The target was a glutaredoxin domain-containing protein from an unclassified Chloroflexota.

Target sequence: MTLVLYHRIADAECAAVRRIIVERGLKPRIDFQNVLTDAAEAFAAHGGERVPALWDGESLHQGRAAVLDALDGIR

Starting antibody, heavy and light variable domains, each numbered sequentially from its first residue: VH: QVQLKQSDAELVKPGASVKISCKASGYTSKKIYIHWVKQKPEQGLDWIGYILISIGEAKYNEKFKDKVTLTADKSSSTASMHLNSLTSEDSAVYFCKRAILSDVYWGQGTTLTVSS VL: DILMTQSHKFMSTSVGDRVSITCKASQDIGRKVAWYQQKPGRSPKVLIYSASNRATGVPDRFTGSGSGTDFTLTISNVQSEDLTDYFCQQHYDVPPTFGVGTKLELK

Structure prediction before any mutation:
């Protein structure tokens, strides 16, 4: 099961979350999808309204704080 | 089934304007994003921009922002691309494109020929 | 903009062969490359997304590989219908950008 991070490259909150993902060695487990390219419709289908957002296969965690909380549940 | 149907080929004179349309059908979604791509003969492809049909919000490649205007009609699920001040450089096949989950759907293409 | 370079405009092969088409990105794009097939007069068809994932209905003989800057589309057991154009596209950042394509021809 692949985790998806919906993000924009030039967004400061997304950049902060991406740095934490890399620092925690989670990059291989997360599929980064830029909502400005082909991911916008999939993001909207999951109820996406703001980035960064993490899709865990069941729920969409939106916003930096919610994403970081969800990442804390991953080892 | 997901379909994108584009308007017919256009033959126009330099300096004119043209409208190319793309009607989306099949997959029901609250938010339909239609992307536009230009393909010159024997050349690569250029991304023009996208439009969100439900509210008419568009994003443009800076390369095309003065040439292209994107519009949408929510009631008919139709996106339209308006090209102004046509020159021979605008002669190309124009595609609309829609990405749904892991699949990508393309319209059949609309050939624009700008000829003096 | 991220430049996608396909170093070979033309490649010759025979039915039954294995051929590899390459694409190089001007920066690290992770795995965010798609591969398209396009037949003359037709719209593009996605074969591979995210470097290695086959799109729905794409035969097993098409495989994608690579990450970072160097990407490969491999066609094993080439069929006559495979002798057409292939191009890569990055979907890492806006604007999405495309390689100019590689035409696969009969040797």
């Amino acid at each position: 099961m692949t985790l998806v991070l919906y993000h924009r490259i030039a967004d400061a909150e997304c950049a902060a979350v991406r740095r934490i993902i890399v620092e925690r060695g989670l990059k291989p487990r997360i599929d980064f999808q830029n909502v400005l390219t082909d991911a916008a419709e999939a993001f909207a289908a999951h109820g996406g309204e703001r980035v960064p957002a993490l899709w865990d296969g069941e729920s969409l965690h939106q916003g930096r704080a919610a994403v970081l909380d969800a990442l804390d549940g991953i080892r | 089934q997901v379909q994108l149907k584009q308007s017919d080929a256009e033959l126009v004179k330099p300096g004119a304007s043209v409208k190319i349309s793309c009607k989306a059908s099949g997959y029901t979604s609250k938010k339909i994003y239609i992307h536009w791509v230009k393909q010159k003969p024997e050349q690569g492809l250029d991304w023009i921009g996208y439009i969100l049909i439900s509210i008419g919000e568009a994003k443009y490649n800076e390369k095309f922002k003065d040439k292209v205007t994107l519009t949408a009609d929510k009631s008919s699920s139709t996106a339209s691309m308006h090209l102004n001040s046509l020159t021979s450089e605008d002669s190309a096949v124009y595609f609309c494109k829609r990405a749904i989950l892991s699949d990508v759907y393309w319209g059949q293409g609309t050939t624009l020929t700008v000829s003096s | 903009d991220i430049l996608m370079t396909q170093s070979h405009k033309f490649m010759s092969t025979s039915v039954g062969d294995r051929v590899s088409i390459t694409c190089k990105a001007s920066q690290d794009i992770g795995r965010k490359v798609a591969w398209y097939q396009q037949k003359p007069g037709r719209s593009p068809k996605v074969l591979i997304y995210s470097a290695s994932n086959r799109a729905t209905g794409v035969p097993d003989r098409f495989t994608g590989s690579g990450s970072g800057t160097d990407f490969t589309l491999t066609i094993s057991n080439v069929q006559s219908e495979d002798l057409t154009d292939y191009f890569c596209q990055q979907h890492y950042d806006v604007p999405p950008t495309f390689g100019v394509g590689t035409k696969l021809e009969l040797k």

Both the structures and the binding outcomes in these notes were computed by models; none of them was measured at the bench.

The first mutant carried one edit, R98D, in the third heavy-chain loop. Heavy R98 lay against target E41, on a helix, and formed a salt bridge with it. With R98D, predicted binding came out far weaker than for the template, so the starting design stayed in place. The model could not place D98 reliably. The likely reason is charge: the edit put an acid where a base had faced the acidic E41.

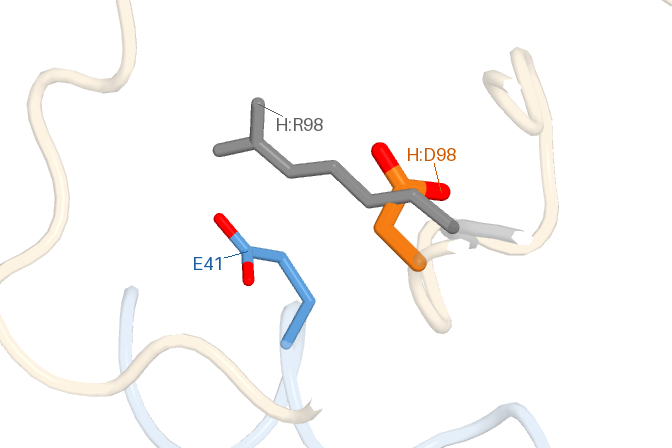
Close-up of heavy R98D with target E41; the old side chain is gray, the new one orange and the target residue blue. The close-ups each come from a single predicted structure, whose polar contacts are dashed; a bond that most other predictions lack is treated as absent in the text.

The next mutant paired heavy A99N with light G30D. Heavy A99 rested on target D38, while light G30, in the first light-chain loop, had no steady contact with the target. What happened to predicted binding with this pair was that it went up, by a large margin, and the double mutant became the template. N99 still rested on D38, and D30 formed a salt bridge with target K27. Light H91 also gained a hydrogen bond to D38, while heavy K97 lost its salt bridge there. The new acid-base pair at K27 probably helped, but the two edits were not separated.

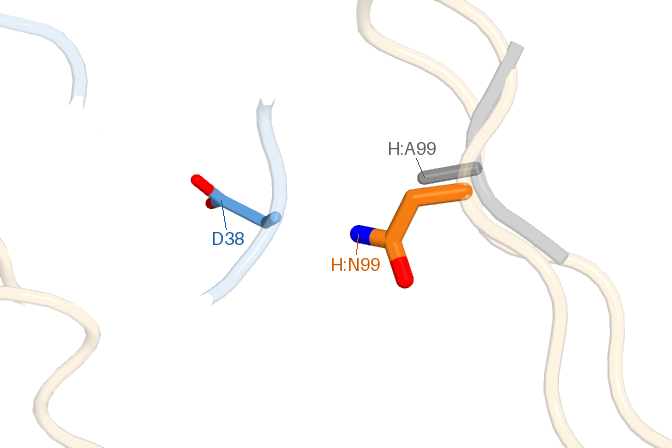
Close-up of heavy A99N with target D38.

Three edits came next: heavy K31H, light Y92S and light P96L. Heavy K31 sat against target A44; light Y92 covered I9 and made a backbone hydrogen bond to N34; light P96 touched T37. Together the edits probably impaired binding, by the model's estimate, and the template was kept. H31 and L96 held their neighbors' contacts, and S92 kept the backbone bond but lost I9. The salt bridge from light D30 to K27 also disappeared. Serine is much smaller than tyrosine, which may explain the lost packing, though the trio's result cannot be pinned on it.

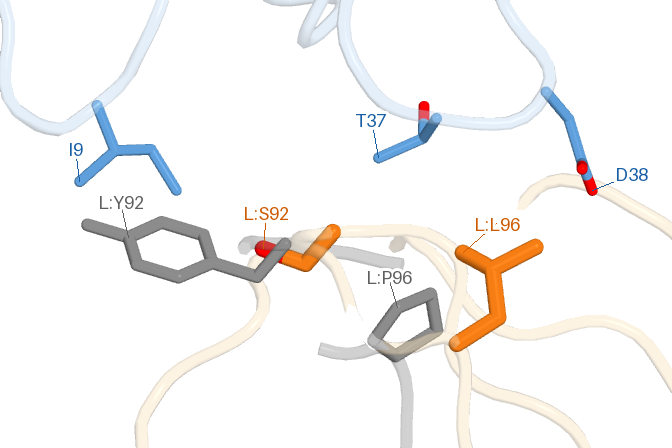
Close-up of light Y92S and P96L with target I9, T37 and D38.

Another triple mutant combined heavy K31H, N99A and I100L. K31 rested on A44 and N99 on D38, while I100 made only slight contact with E41. With these edits, predicted binding came out about equal to the template, which was not replaced. H31 and A99 kept the old contacts, and L100 sat more firmly against E41. Heavy K97 regained its salt bridge with D38, while light H91 lost its contacts there. Those gains and losses may have roughly offset each other.

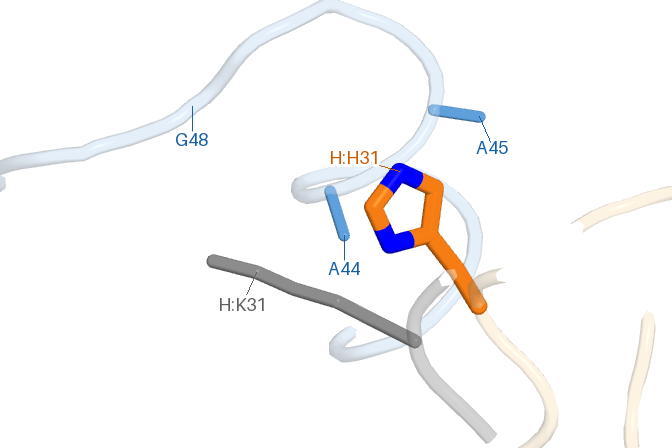
Close-up of heavy K31H with target A44, A45 and G48.

The following mutant held heavy K31Y, heavy Y33H and light P96H. K31 touched A44; Y33 lay over A40 and E41, with a backbone hydrogen bond to E41; P96 touched T37. What happened to predicted binding with the three edits was that it went down, and far down, so the template stood. The new side chains were not short of contacts: Y31 reached A44 and A45, H33 kept all of Y33's, and H96 added a hydrogen bond to the backbone of D38. Elsewhere, light H91 lost its backbone bond to T37 and D30 its salt bridge with K27. Those losses may have contributed, but the contacts do not show which edit was at fault.

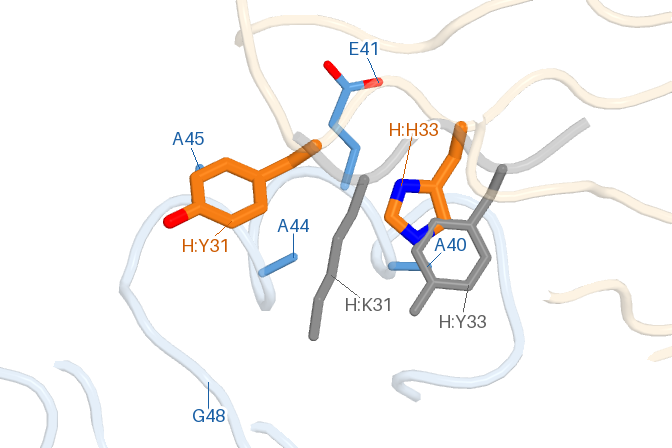
Close-up of heavy K31Y and Y33H with target A40, E41, A44, A45 and G48.

A single edit followed in the first light-chain loop: K32L. Light K32 formed a salt bridge with D31, on a target strand, and its side chain hydrogen-bonded to the backbone of F32. K32L probably impaired binding, according to the prediction, and the template was unchanged. L32 rested on F32 but lost both polar contacts. Light R31 picked up hydrogen bonds to the backbone of K27 and I30, evidently without making up the difference. Leucine has no charge to offer D31, the likeliest cause.

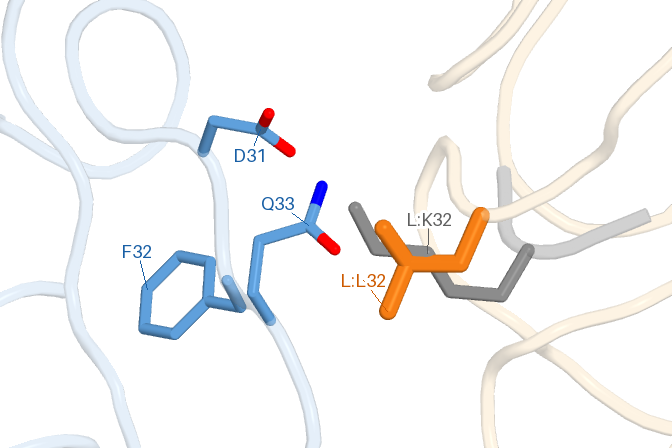
Close-up of light K32L with target D31, F32 and Q33.

The next edit, H91L, was in the third light-chain loop. Light H91 made a backbone hydrogen bond to T37, and its side chain touched and hydrogen-bonded to D38. With H91L, predicted binding came out stronger than for the template, and L91 was carried forward. The backbone bond survived, the bond to D38 was gone, and the leucine lay against both T37 and D38. The salt bridge between D30 and K27 was lost as well. Nonpolar packing at T37 may have outweighed these losses, though the contacts alone do not prove it.

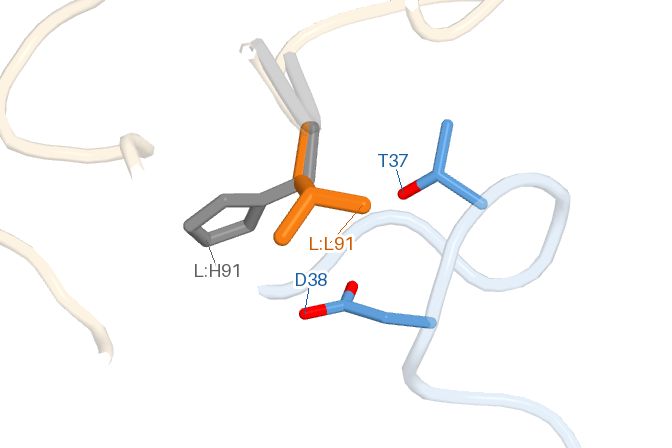
Close-up of light H91L with target T37 and D38.

Heavy N99H, heavy L101F and light D93L were then tried together. N99 rested on D38, L101 only grazed A42, and light D93 sat against I9. What happened to predicted binding with this trio was that it dropped sharply, and the template was retained. H99 and L93 kept their contacts, while F101 spread over A42, A45 and H46. Meanwhile heavy Y50 came away from L36, and light K32 exchanged its salt bridge with D31 for one with D38. The bulky phenylalanine may have disturbed the fit, but the edits were not tested apart.

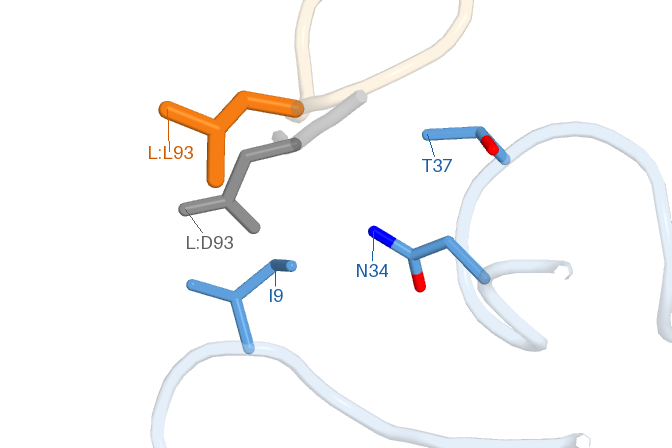
Close-up of light D93L with target I9, N34 and T37.

Heavy Y33F came next, alone. Y33 still covered A40 and E41 and made its backbone hydrogen bond to E41. The edit probably made no difference to binding, as far as the model could tell, and Y33 remained in the template. F33 kept every one of those contacts. The two side chains differ only by a hydroxyl, which apparently mattered little here.

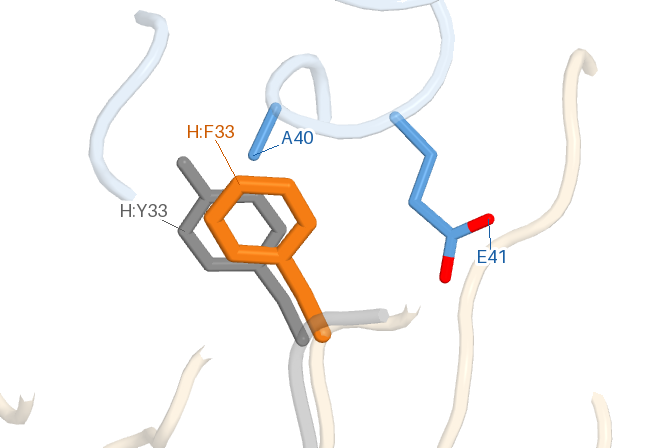
Close-up of heavy Y33F with target A40 and E41.

Another mutant brought together heavy I32T, light D30S and light L91I. I32 made slight contact with E41, D30 lay near K27 and F32 with little contact, and L91 packed against T37 and D38 while its backbone bonded to T37. With the three edits, predicted binding came out far weaker than for the template, which was kept. T32 was little changed, S30 lost steady contact, and I91 held the backbone bond and D38 but not the packing on T37. Serine also removed a negative charge near K27. Either change may have hurt; the trio does not say which.

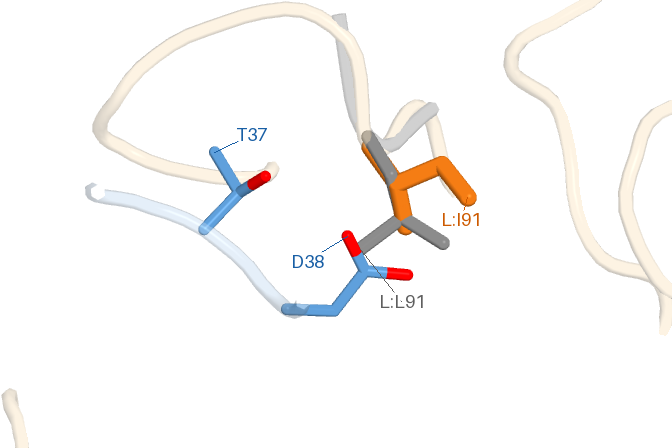
Close-up of light L91I with target T37 and D38.

Light L91Y tested the same position alone. L91 again started from its backbone bond to T37 and its packing on T37 and D38. What happened to predicted binding with L91Y was that it went down, so leucine stayed. Y91 kept the backbone bond and D38 but lost the packing on T37, even as D30 regained its salt bridge with K27. The larger, more polar tyrosine probably fitted less well beside T37.

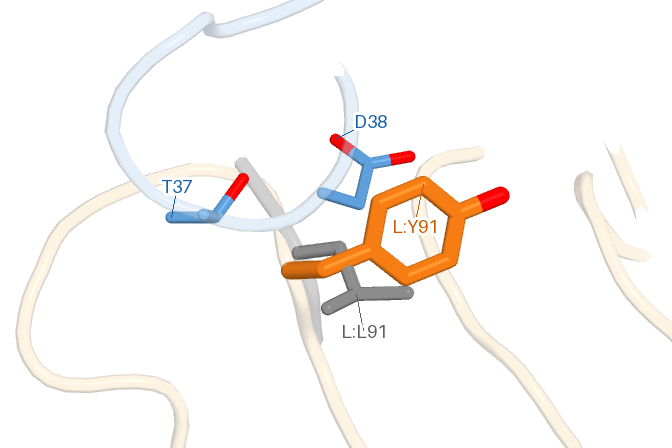
Close-up of light L91Y with target T37 and D38.

Two light-chain edits were then joined, D30E and D93G. D30 was still only lightly in contact with K27 and F32, and D93 sat against I9. The pair probably impaired binding severely, in the model's view, and neither edit was kept. Neither new residue could be placed with confidence, so the contacts offer little explanation. Glycine has no side chain to cover I9, which may be part of it.

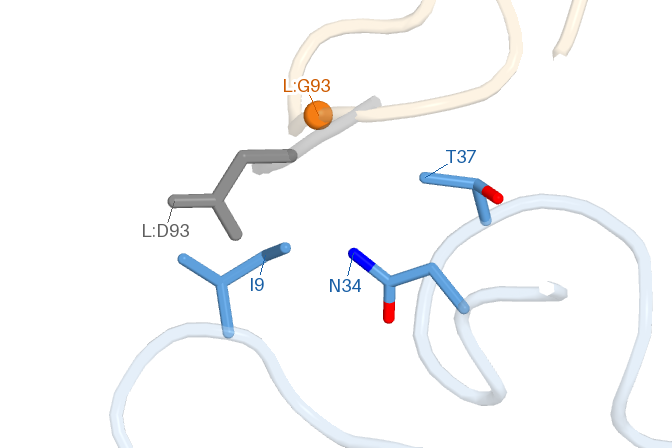
Close-up of light D93G with target I9, N34 and T37.

The next mutant combined heavy Y33F, heavy L101P and light V94I. Y33 covered A40 and E41, L101 grazed A42, and V94 lay against L36. With these edits, predicted binding came out stronger than for the template, and all three were carried forward. F33 and I94 repeated the earlier contacts, while P101 settled more fully against A42. Y33F had been neutral by itself, so the gain more likely came from P101, I94 or the combination.

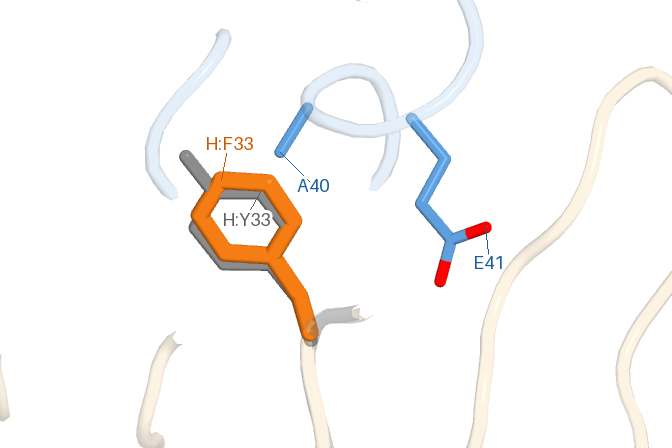
Close-up of heavy Y33F with target A40 and E41.

Heavy K31A, heavy F33R and light D93N followed. K31 rested on A44; F33 covered A40 and E41 with a backbone bond to E41; D93 touched I9 and hydrogen-bonded to N34. What happened to predicted binding with this set was that it went down, and the template was not changed. A31 was left with slight contacts, R33 kept only A40, and N93 kept I9 but lost the bond to N34. Alanine's small size probably explains the thinner contact at position 31, but the overall loss cannot be assigned to one edit.

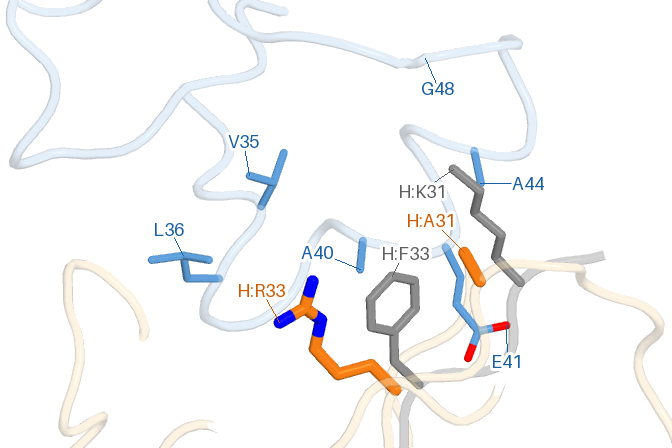
Close-up of heavy K31A and F33R with target V35, L36, A40, E41, A44 and G48.

Heavy N99Q, light K32R and light Y92W were combined next. N99 rested on D38; K32 paired with D31 and bonded to the backbone of F32; Y92 covered I9 and made its backbone bond to N34. The three edits probably improved binding, on the model's evidence, and together they formed the new template. Q99 stayed on D38. R32 paired with both D31 and D38, and W92 reached H7, I9 and F32 while keeping the backbone bond. Tryptophan's larger aromatic surface and the second acidic partner for R32 are plausible reasons, though their shares are unknown.

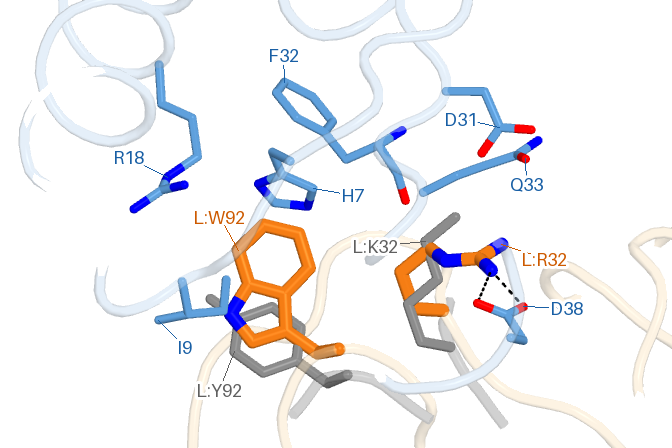
Close-up of light K32R and Y92W with target H7, I9, R18, D31, F32, Q33 and D38.

A lone edit, light I94V, revisited the residue lying against L36. With I94V, predicted binding came out about equal to the template, and isoleucine stayed. V94 kept the contact with L36. The two side chains are both nonpolar and close in size, which fits the small effect.

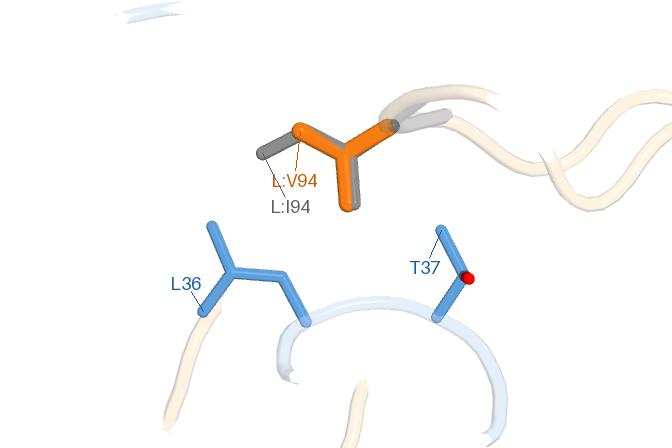
Close-up of light I94V with target L36 and T37.

The last mutant combined heavy Y50V, heavy Q99N and light I94K. Y50 and I94 both lay against L36, and Q99 rested on D38. What happened to predicted binding with the three edits was that it stayed put, and the template was left as it was. V50 lost steady contact, but heavy K59 moved onto L36 and K94 remained there. N99 added a side-chain hydrogen bond to the backbone of D38. The replacement contacts at L36 may have covered for the lost tyrosine.

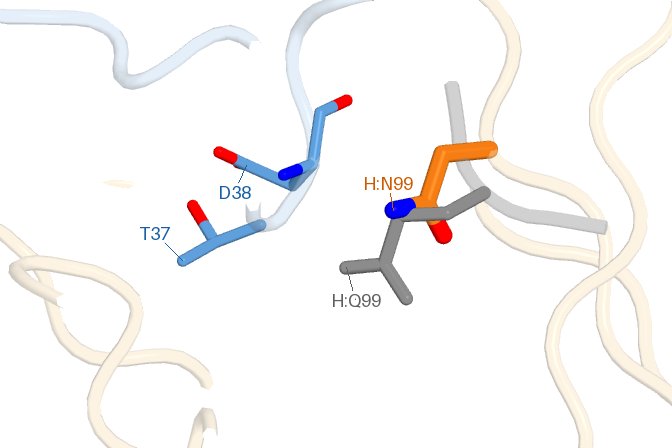
Close-up of heavy Q99N with target T37 and D38.

The best design was therefore the template formed with Q99, R32 and W92, predicted to bind far better than the starting antibody. It differed from the start by heavy Y33F, A99Q and L101P, and by light G30D, K32R, H91L, Y92W and V94I.

Final antibody, heavy and light variable domains: VH: QVQLKQSDAELVKPGASVKISCKASGYTSKKIFIHWVKQKPEQGLDWIGYILISIGEAKYNEKFKDKVTLTADKSSSTASMHLNSLTSEDSAVYFCKRQIPSDVYWGQGTTLTVSS VL: DILMTQSHKFMSTSVGDRVSITCKASQDIDRRVAWYQQKPGRSPKVLIYSASNRATGVPDRFTGSGSGTDFTLTISNVQSEDLTDYFCQQLWDIPPTFGVGTKLELK

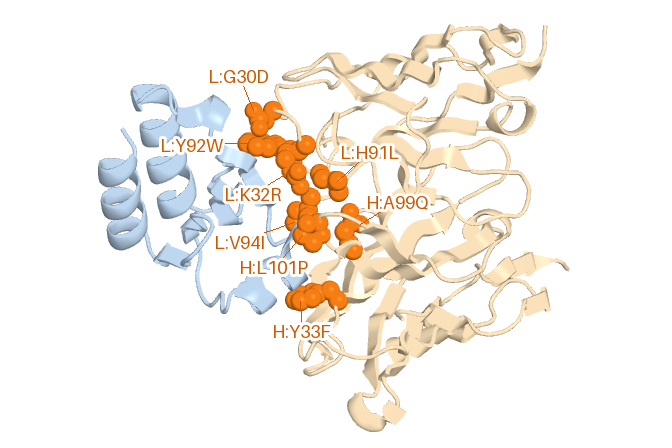
The whole final complex, with the target in pale blue, the binder in pale orange and the side chains that differ from the start as orange spheres.

For this target, the predictions favor a binder that matches charge at a few acidic and basic points and lays nonpolar or aromatic side chains between them. The clearest charge requirement is at heavy 98, where arginine faces E41 and aspartate was far worse on its own. Light 32 also wants a base, near D31 and D38: leucine lost ground alone, while arginine appeared in a winning combination. Light 30 seems to favor aspartate near K27. It arrived in a strongly improved pair, and serine and glutamate appeared only in far weaker mutants, always with other edits.

At light 91, leucine against T37 and D38 is the best-supported choice, since it beat histidine and tyrosine in single-edit comparisons. Light 92 appears to suit a broad aromatic residue over I9, with tryptophan extending to H7 and F32, though it was never tested alone. Heavy 33 accepts tyrosine or phenylalanine beside A40 and E41; histidine and arginine appeared only in losing combinations.

Other positions are more forgiving or less certain. Light 94 tolerated valine for isoleucine alone, and lysine within a neutral trio. Heavy 99 seems able to carry alanine, asparagine or glutamine on D38. Proline at heavy 101 came with a gain and phenylalanine with a large loss, neither in isolation. Keeping aspartate at light 93 is prudent, because leucine, glycine and asparagine all came in weaker mutants.

What the predictions advise against most clearly is an acid facing E41 or an uncharged side chain facing D31. They also caution against counting contacts as proof of a better fit: several mutants gained contacts and were still predicted to bind less well.